Designing a minibinder against a bacterial DUF4911 domain-containing protein

Target sequence: MDTHDPRQTRKSRRIEEAVLEVDGVVGVRIWELSDRVEVGIRVAPIDAAPDVLQRVRELIEAMREGDERWEIGLLTEP

Starting binder sequence: SNFLNSPEVSEGRREMVRSSLEYILDFIDNGKIDDAIEMAEVAEGLMKSGKAAPAIRAIFREAARLLKNGEYDRAKEAIKRFMAQ

Predicted structure:
Amino acid sequence: MDTHDPRQTRKSRRIEEAVLEVDGVVGVRIWELSDRVEVGIRVAPIDAAPDVLQRVRELIEAMREGDERWEIGLLTEP
Amino acid sequence: SNFLNSPEVSEGRREMVRSSLEYILDFIDNGKIDDAIEMAEVAEGLMKSGKAAPAIRAIFREAARLLKNGEYDRAKEAIKRFMAQ
């Protein structure tokens, strides 16, 4: 599967921009794979992580189109 | 478990799963058991596809189960064993 799809890359940038606006999100990293896009988020404060992750999941589901596959998760501090 | 380091687990998935497990360990160590349970349940629900997903969901599900039963040391040991292989 070809991971160099300009439509997917534009969608990933729209997702990144939207996710960065969610309260508690302090960083976003995107991995574009052949079969899915993985979205890692950094959250502050640490205690908010489960709630923020749920809100990001809901946001991405609301933006999801067709058979797009998105996988979301947490990243720790660098 | 050895499969977090396997080639079928992407770099992003590996980092995100390890991060979620580390969050759970930190919540347990700080006595924030409800947060640990919530984190485990959320992380399980996010792991939808791939050959490694059932095993990853299983560690999050087991951690939540153990935490709900008050078996905090067992939950930590299961998580650490999973990450250490």

All structures here, and all calls on whether binding rose, fell or held, were computed rather than measured.

1. Predicted binding for the E11G+E15L+E22F+M39Q variant was far weaker than for the starting design. Binder E11 had formed a salt bridge with target R29, and M39 in helix 2 had rested against target P50 and L74, while E15 and E22 only grazed the surface. The variant could not be placed reliably on the target. Losing a charge pair and making a hydrophobic contact polar were both plausible causes.

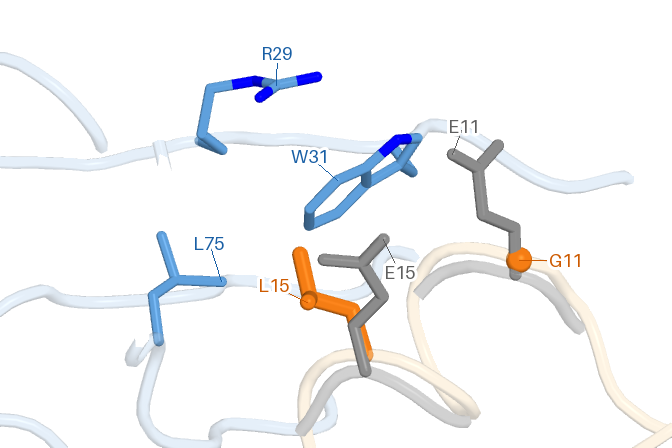
E15L and E11G near target R29, W31 and L75, with old side chains in gray, new ones in orange and target residues in blue. Here and below, any dashes link polar atoms that lie close in one sampled model; the description keeps to bonds found in a majority of the models.

2. With S10A+E11D included, the binder was predicted to fall far short of the starting design. Alanine lacked the hydroxyl of binder S10, and the hydrogen bond to target E38 disappeared. Aspartate kept the charge of E11 but is one carbon shorter, and it no longer paired with target R29. Either loss could have mattered.

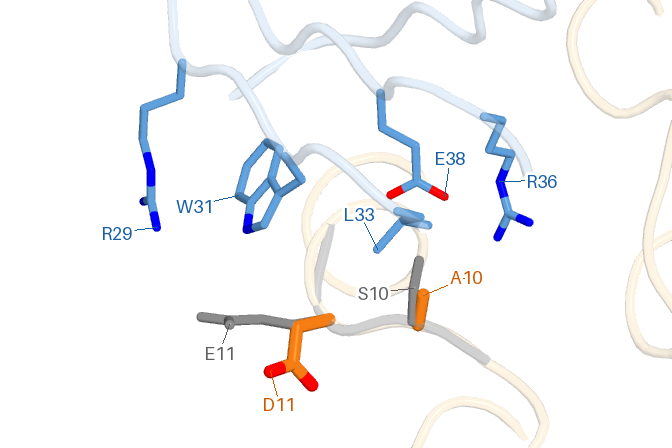
S10A and E11D beside target R29, W31, L33, R36 and E38.

3. The binder bearing D26Y+E38K outperformed the starting design in the predictions and became the current lead. Binder E38 in helix 2 had sat close to a like charge, target D51. Lysine made that a salt bridge while still lying against target P50. In helix 1, D26 had hardly reached target I46, whereas tyrosine leaned on it and hydrogen-bonded to target D47. Both substitutions removed an acid near an acidic stretch of the target, so either could have helped.

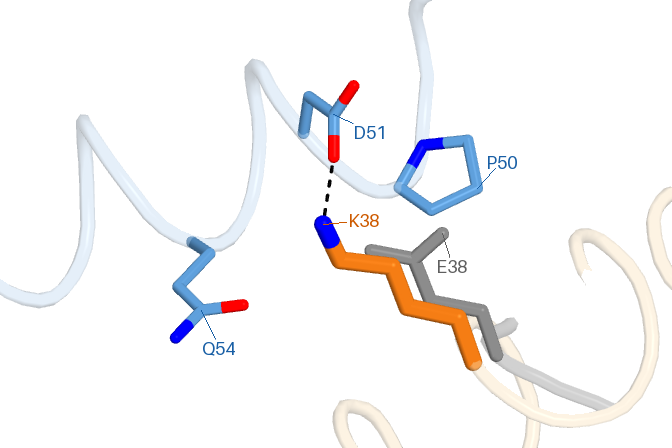
E38K with target P50, D51 and Q54.

4. The calculations placed R13Q+K48Y far below the current lead. Binder R13 had made a salt bridge with target E71 and a backbone hydrogen bond with target E38, despite lying near the positive target R36. The variant settled in a different pose, where Q13 held no lasting contact. Loop position 48 had none before or after. The lost salt bridge was a suspect, but the contacts did not establish why the binder moved.

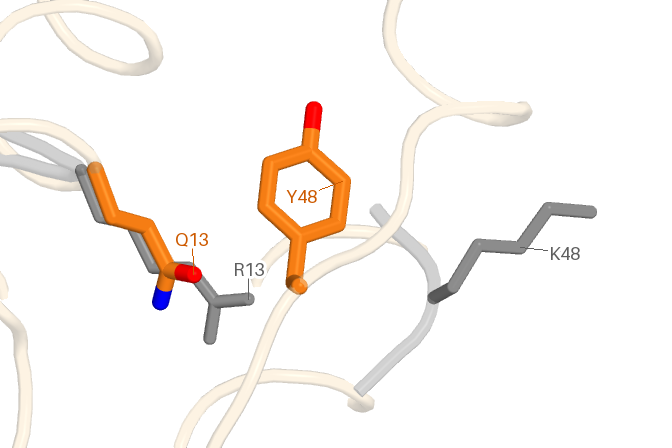
R13Q and K48Y, with the earlier binder superimposed on the variant's pose and no target residue near enough to draw.

5. For R13M+M16S+F27Y+L46N, predicted binding was much lower, again in a changed pose. Binder M16 had lain across target E38, G40, I72 and G73, and L46 against target L53, R57 and I72. Afterward, M13 and N46 had no stable partners, S16 hydrogen-bonded to target R29, and Y27 had left target D47 and P50 for R36 and E38. Stripping away so much nonpolar contact at once probably helped unseat the binder.

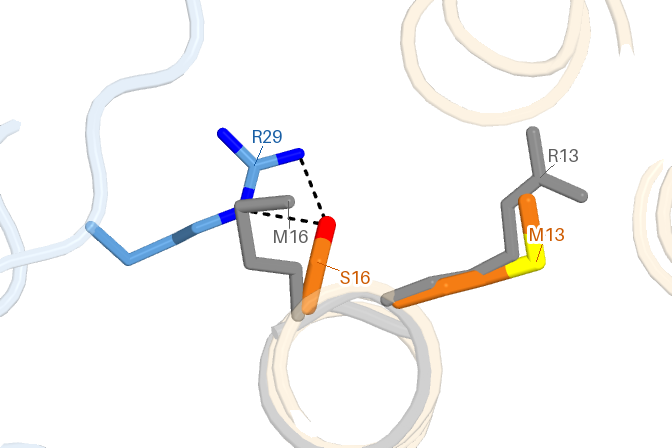
M16S and R13M with target R29, the earlier binder superimposed on the variant's pose.

6. M16N+S49I appeared neutral in the modelling. Binder N16 kept only target G73 from the patch methionine had covered. Meanwhile, I49 in the loop after helix 2 settled against target R36 and R69, where serine had only skimmed R69, and binder E15 gained hydrogen bonding to target T76. The gains may have offset the loss, but the variant was not kept.

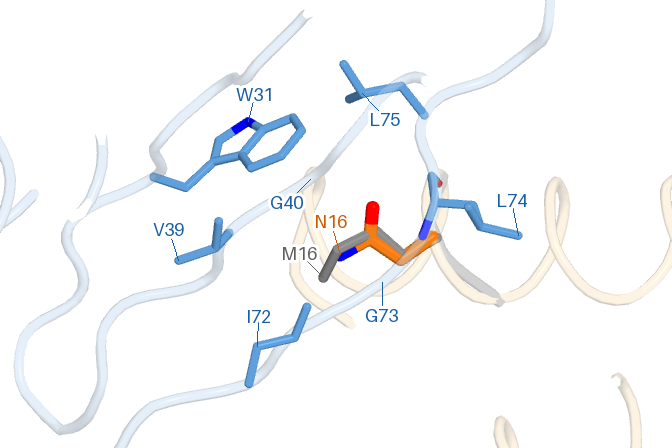
M16N among target W31, V39, G40, I72, G73, L74 and L75.

7. Predicted binding strength for N2L+F27Y was higher than for the current lead, and both substitutions were carried forward. Binder position 2 made no lasting target contact as either residue. At position 27, late in helix 1, tyrosine kept the ring against target P50 and added a hydrogen bond to the backbone of target I46. That bond was the visible gain, though an indirect effect of N2L could not be excluded.

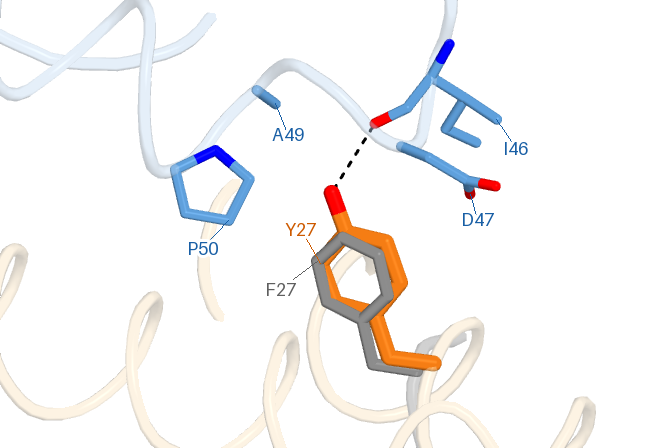
F27Y beside target I46, D47, A49 and P50.

8. With S10N+M16Y+Y26H+S49E in place, the binder was expected to underperform the current lead badly. Binder Y16 retained the methionine's contacts and added a hydrogen bond to the backbone of target G40, and H26 stayed on target I46. However, N10 lost the hydrogen bond to target E38, and E49 found no partner. Binder E11 and E15 also lost their salt bridges with target R29, and S19 left target L75. The start of helix 1 seemed to have loosened.

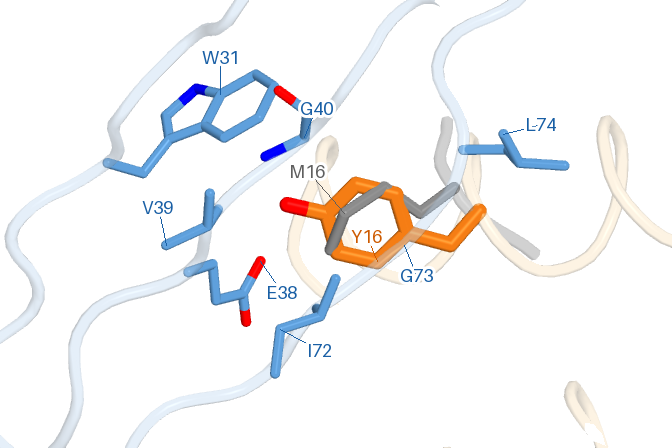
M16Y against target W31, E38, V39, G40 and I72 through L74.

9. The binder bearing G12T+R13N fared far worse than the current lead in the predictions. Threonine pressed against target W31, which glycine had only brushed. N13 reduced the salt bridge with target E71 to a hydrogen bond and lost the backbone bond to target E38. Binder E11 and E15 again let go of target R29, and M16 came off target E38. A side chain at position 12 may have propped the helix away from the target's strands.

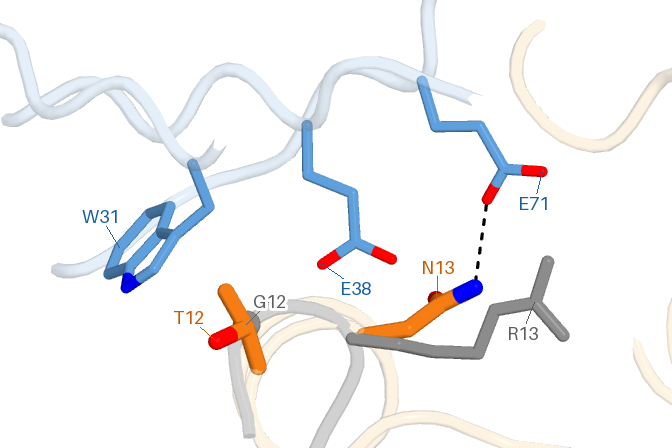
R13N and G12T with target W31, E38 and E71.

10. The modelling placed E8D+E22L+D35L+M47K above the current lead, which it replaced. Binder D35 in helix 2 had sat near the like-charged target D47, and leucine turned that likely repulsion into a close contact. D8 stayed off the target, while L22 and K47 remained marginal at target T76 and E71, respectively. Binder K48 and S49 engaged target E71 and V42 gained target Q54, although L46 left target L53. D35L had the clearest chemical rationale, but it was not tested alone.

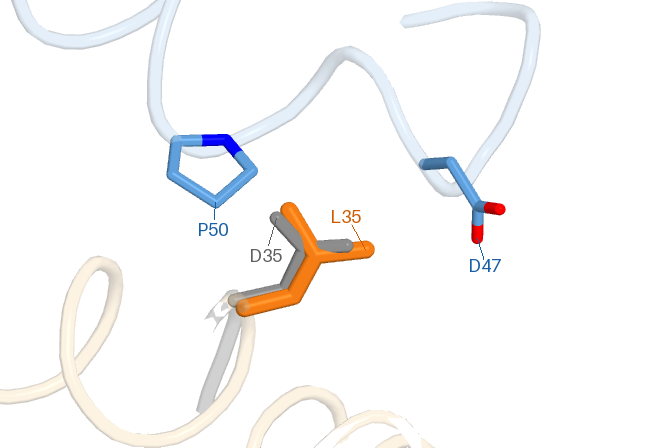
D35L next to target D47 and P50.

11. For Y27F+K48Q, computed binding held steady, and the current lead stayed. Binder F27 gave up the hydrogen bond to the target I46 backbone but lay against target I46, D47 and P50. Q48 drew back from target E71, and binder M39 lost touch with target A49. The ring at position 27 apparently sufficed here, which weakened the hydrogen bond explanation for variant 7.

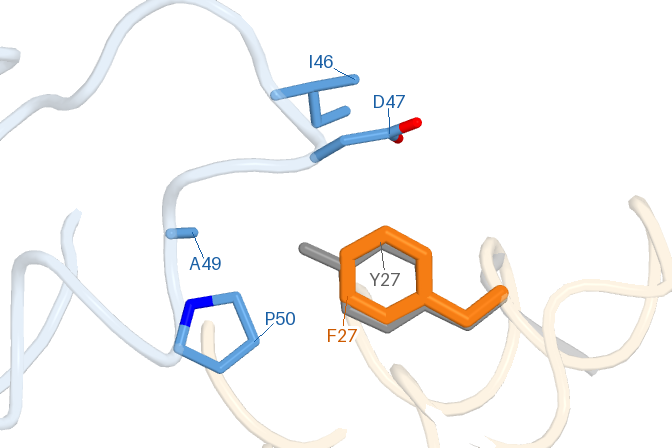
Y27F with target I46, D47, A49 and P50.

12. E11L+Y27F+L35F+L46I came out neutral in the predictions. Binder E11 was by now only skimming target R29 and W31, so there was little for the disengaged L11 to lose. F27 stayed on target D47 and P50 without its hydrogen bond, F35 sat on target D47 as leucine had, and I46 kept target R57 and I72. Binder S49 lost its bonding to target E71. Positions 35 and 46 seemed to accept more than one hydrophobic shape.

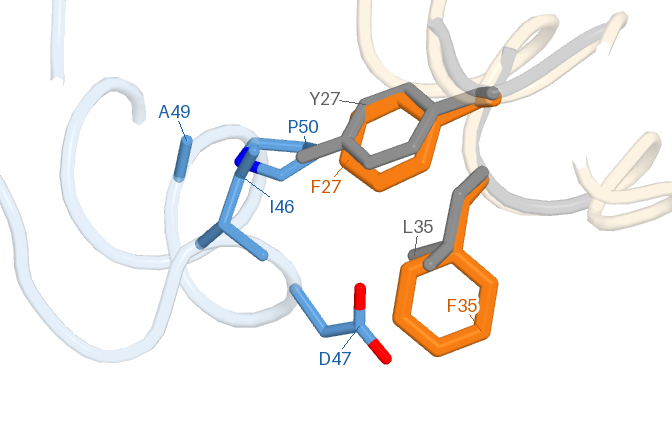
Y27F and L35F around target I46, D47, A49 and P50.

13. Predicted binding for M16F+Y26L seemed level with the current lead. Binder F16 covered the methionine's patch and extended to target W31 and V39, while L26 took over the contact with target I46. Binder E15 and S19 gained hydrogen bonds to target T76, but R13 lost its backbone bond to target E38, S19 left target L75 and K48 left target E71. The larger ring appeared to redistribute contacts without a net benefit.

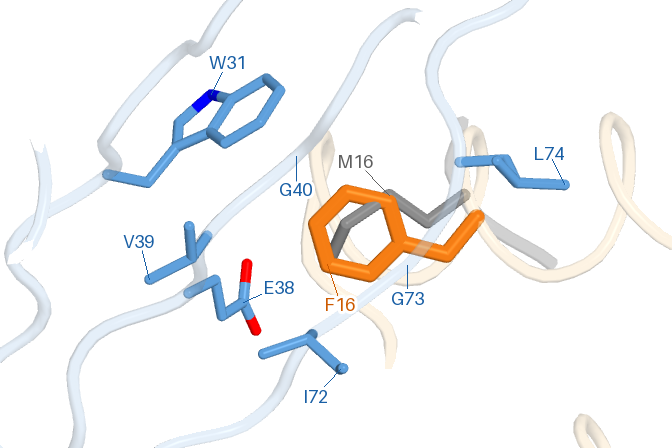
M16F across target W31, E38, V39, G40 and I72 through L74.

14. With N5S+R13Q+K47P+K48Y included, the binder was predicted to track the current lead closely. Binder Q13 kept the backbone bond to target E38, hydrogen-bonded to target E71 and removed the positive charge near target R36. P47 met target I72 as L46 shifted from it to target L53. Y48 only brushed target E71, and position 5 stayed out of contact. R13Q+K48Y had done very poorly in variant 4, so its effect evidently depended on the surrounding sequence.

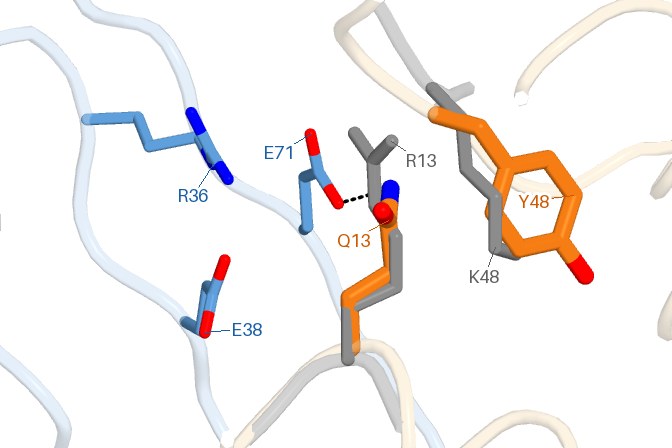
R13Q and K48Y near target R36, E38 and E71.

15. The binder bearing R13Q+Y27F performed like the current lead in the calculations. Binder Q13 retained only the backbone bond to target E38, and F27 rested on target I46, D47 and P50. Binder L46 picked up target L53 and S49 picked up target R36, while K48 lost target E71. In this background, the arginine's salt bridge looked dispensable, perhaps because repulsion from target R36 went with it.

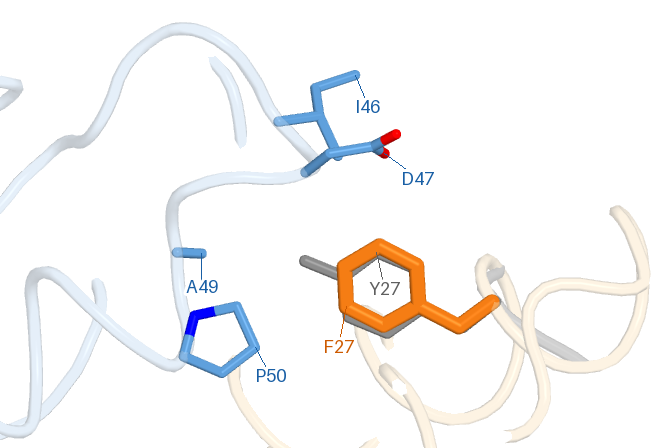
Y27F alongside target I46, D47, A49 and P50.

16. The predictions put E11K+S49N below the current lead. Binder N49 hydrogen-bonded to target R69 instead of E71, and K47 gained a salt bridge with target E71 and a bond to the target I72 backbone. K11 made no lasting contact. Along helix 1, M16 lost target I72, and S19 lost target L75 and its bond to the target L74 backbone. A positive charge near target R29 may have disturbed the helix, since the uncharged L11 had been tolerated.

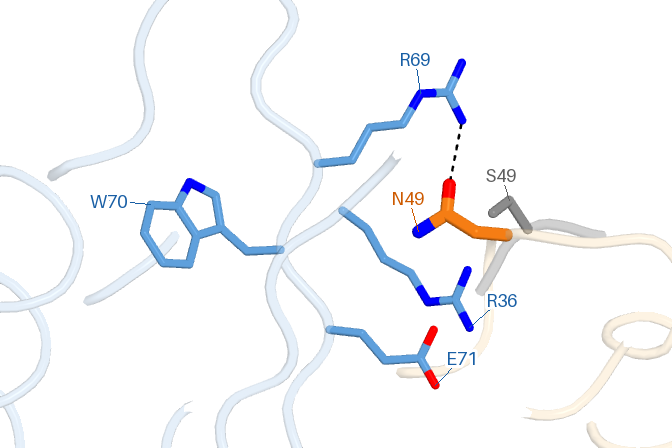
S49N among target R36, R69, W70 and E71.

17. For G12S+M39K, predicted binding dropped sharply, and no dependable complex emerged. Binder M39 had nestled against target A49, P50 and L74, a nonpolar site poorly suited to a charge. Serine also added bulk where G12 had passed close to target W31 and E38. These substitutions echoed variants 1 and 9, but neither was isolated.

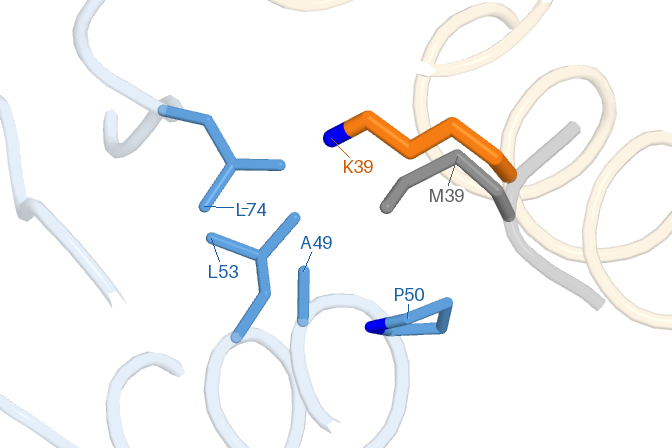
M39K with target A49, P50, L53 and L74.

18. Y23F+Y27F appeared to leave modelled binding unchanged. Binder F23, in helix 1, kept target I46, A49 and L74 but lost T76, and F27 again traded its hydrogen bond for contact with target I46. Binder M39 slipped off target A49, and S49 lost a hydrogen bond to target E71. The rings seemed to matter more than their hydroxyls, and the current lead stayed.

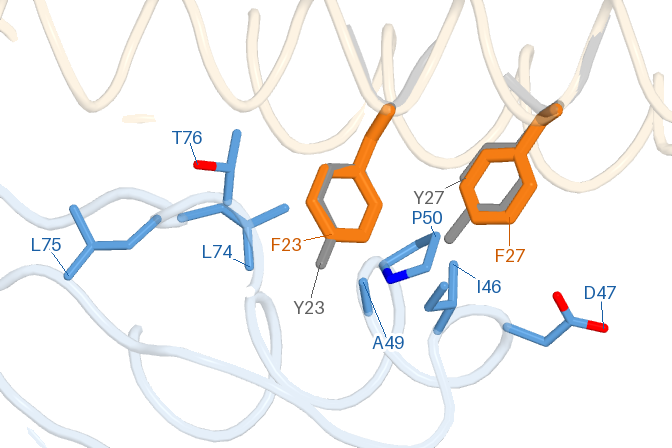
Y23F and Y27F against target I46, D47, A49, P50 and L74 through T76.

The best design was variant 10, carrying N2L+E8D+E22L+D26Y+F27Y+D35L+E38K+M47K. It was predicted to bind far better than the starting design, with a confidently modelled interface.

Final binder sequence: SLFLNSPDVSEGRREMVRSSLLYILYYIDNGKIDLAIKMAEVAEGLKKSGKAAPAIRAIFREAARLLKNGEYDRAKEAIKRFMAQ

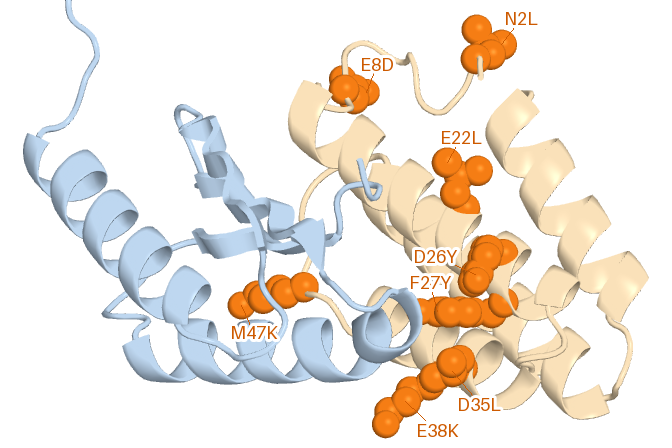
The whole final complex, with the target in pale blue, the binder in pale orange and side chains that differ from the start as orange spheres.

Substitutions always came in groups, so the lessons for individual positions are inferences. The predictions favor a hydrophobic center on target I46, A49, P50 and L74, supplied by tyrosine or phenylalanine at binder positions 23 and 27 and methionine at 39. Leucine or isoleucine suited binder position 46, against target R57 and I72. Around target D47 and D51, they favor removing binder acids: tyrosine or leucine at 26, leucine or phenylalanine at 35, and lysine at 38, alongside the existing salt bridge from binder K32 to target D47.

Along the target's strands, the predictions favor keeping binder S10 for its bond to target E38, G12 for close approach, and S19 for its bonds to the target L74 and T76 backbone. Methionine or phenylalanine suited binder position 16, and arginine at 13 could give way to glutamine in the improved background. The features to avoid, each seen only in variants predicted to be weaker, were a polar or charged residue at binder 39, a side chain at 12, loss of the serine at 10, and lysine at 11 near target R29.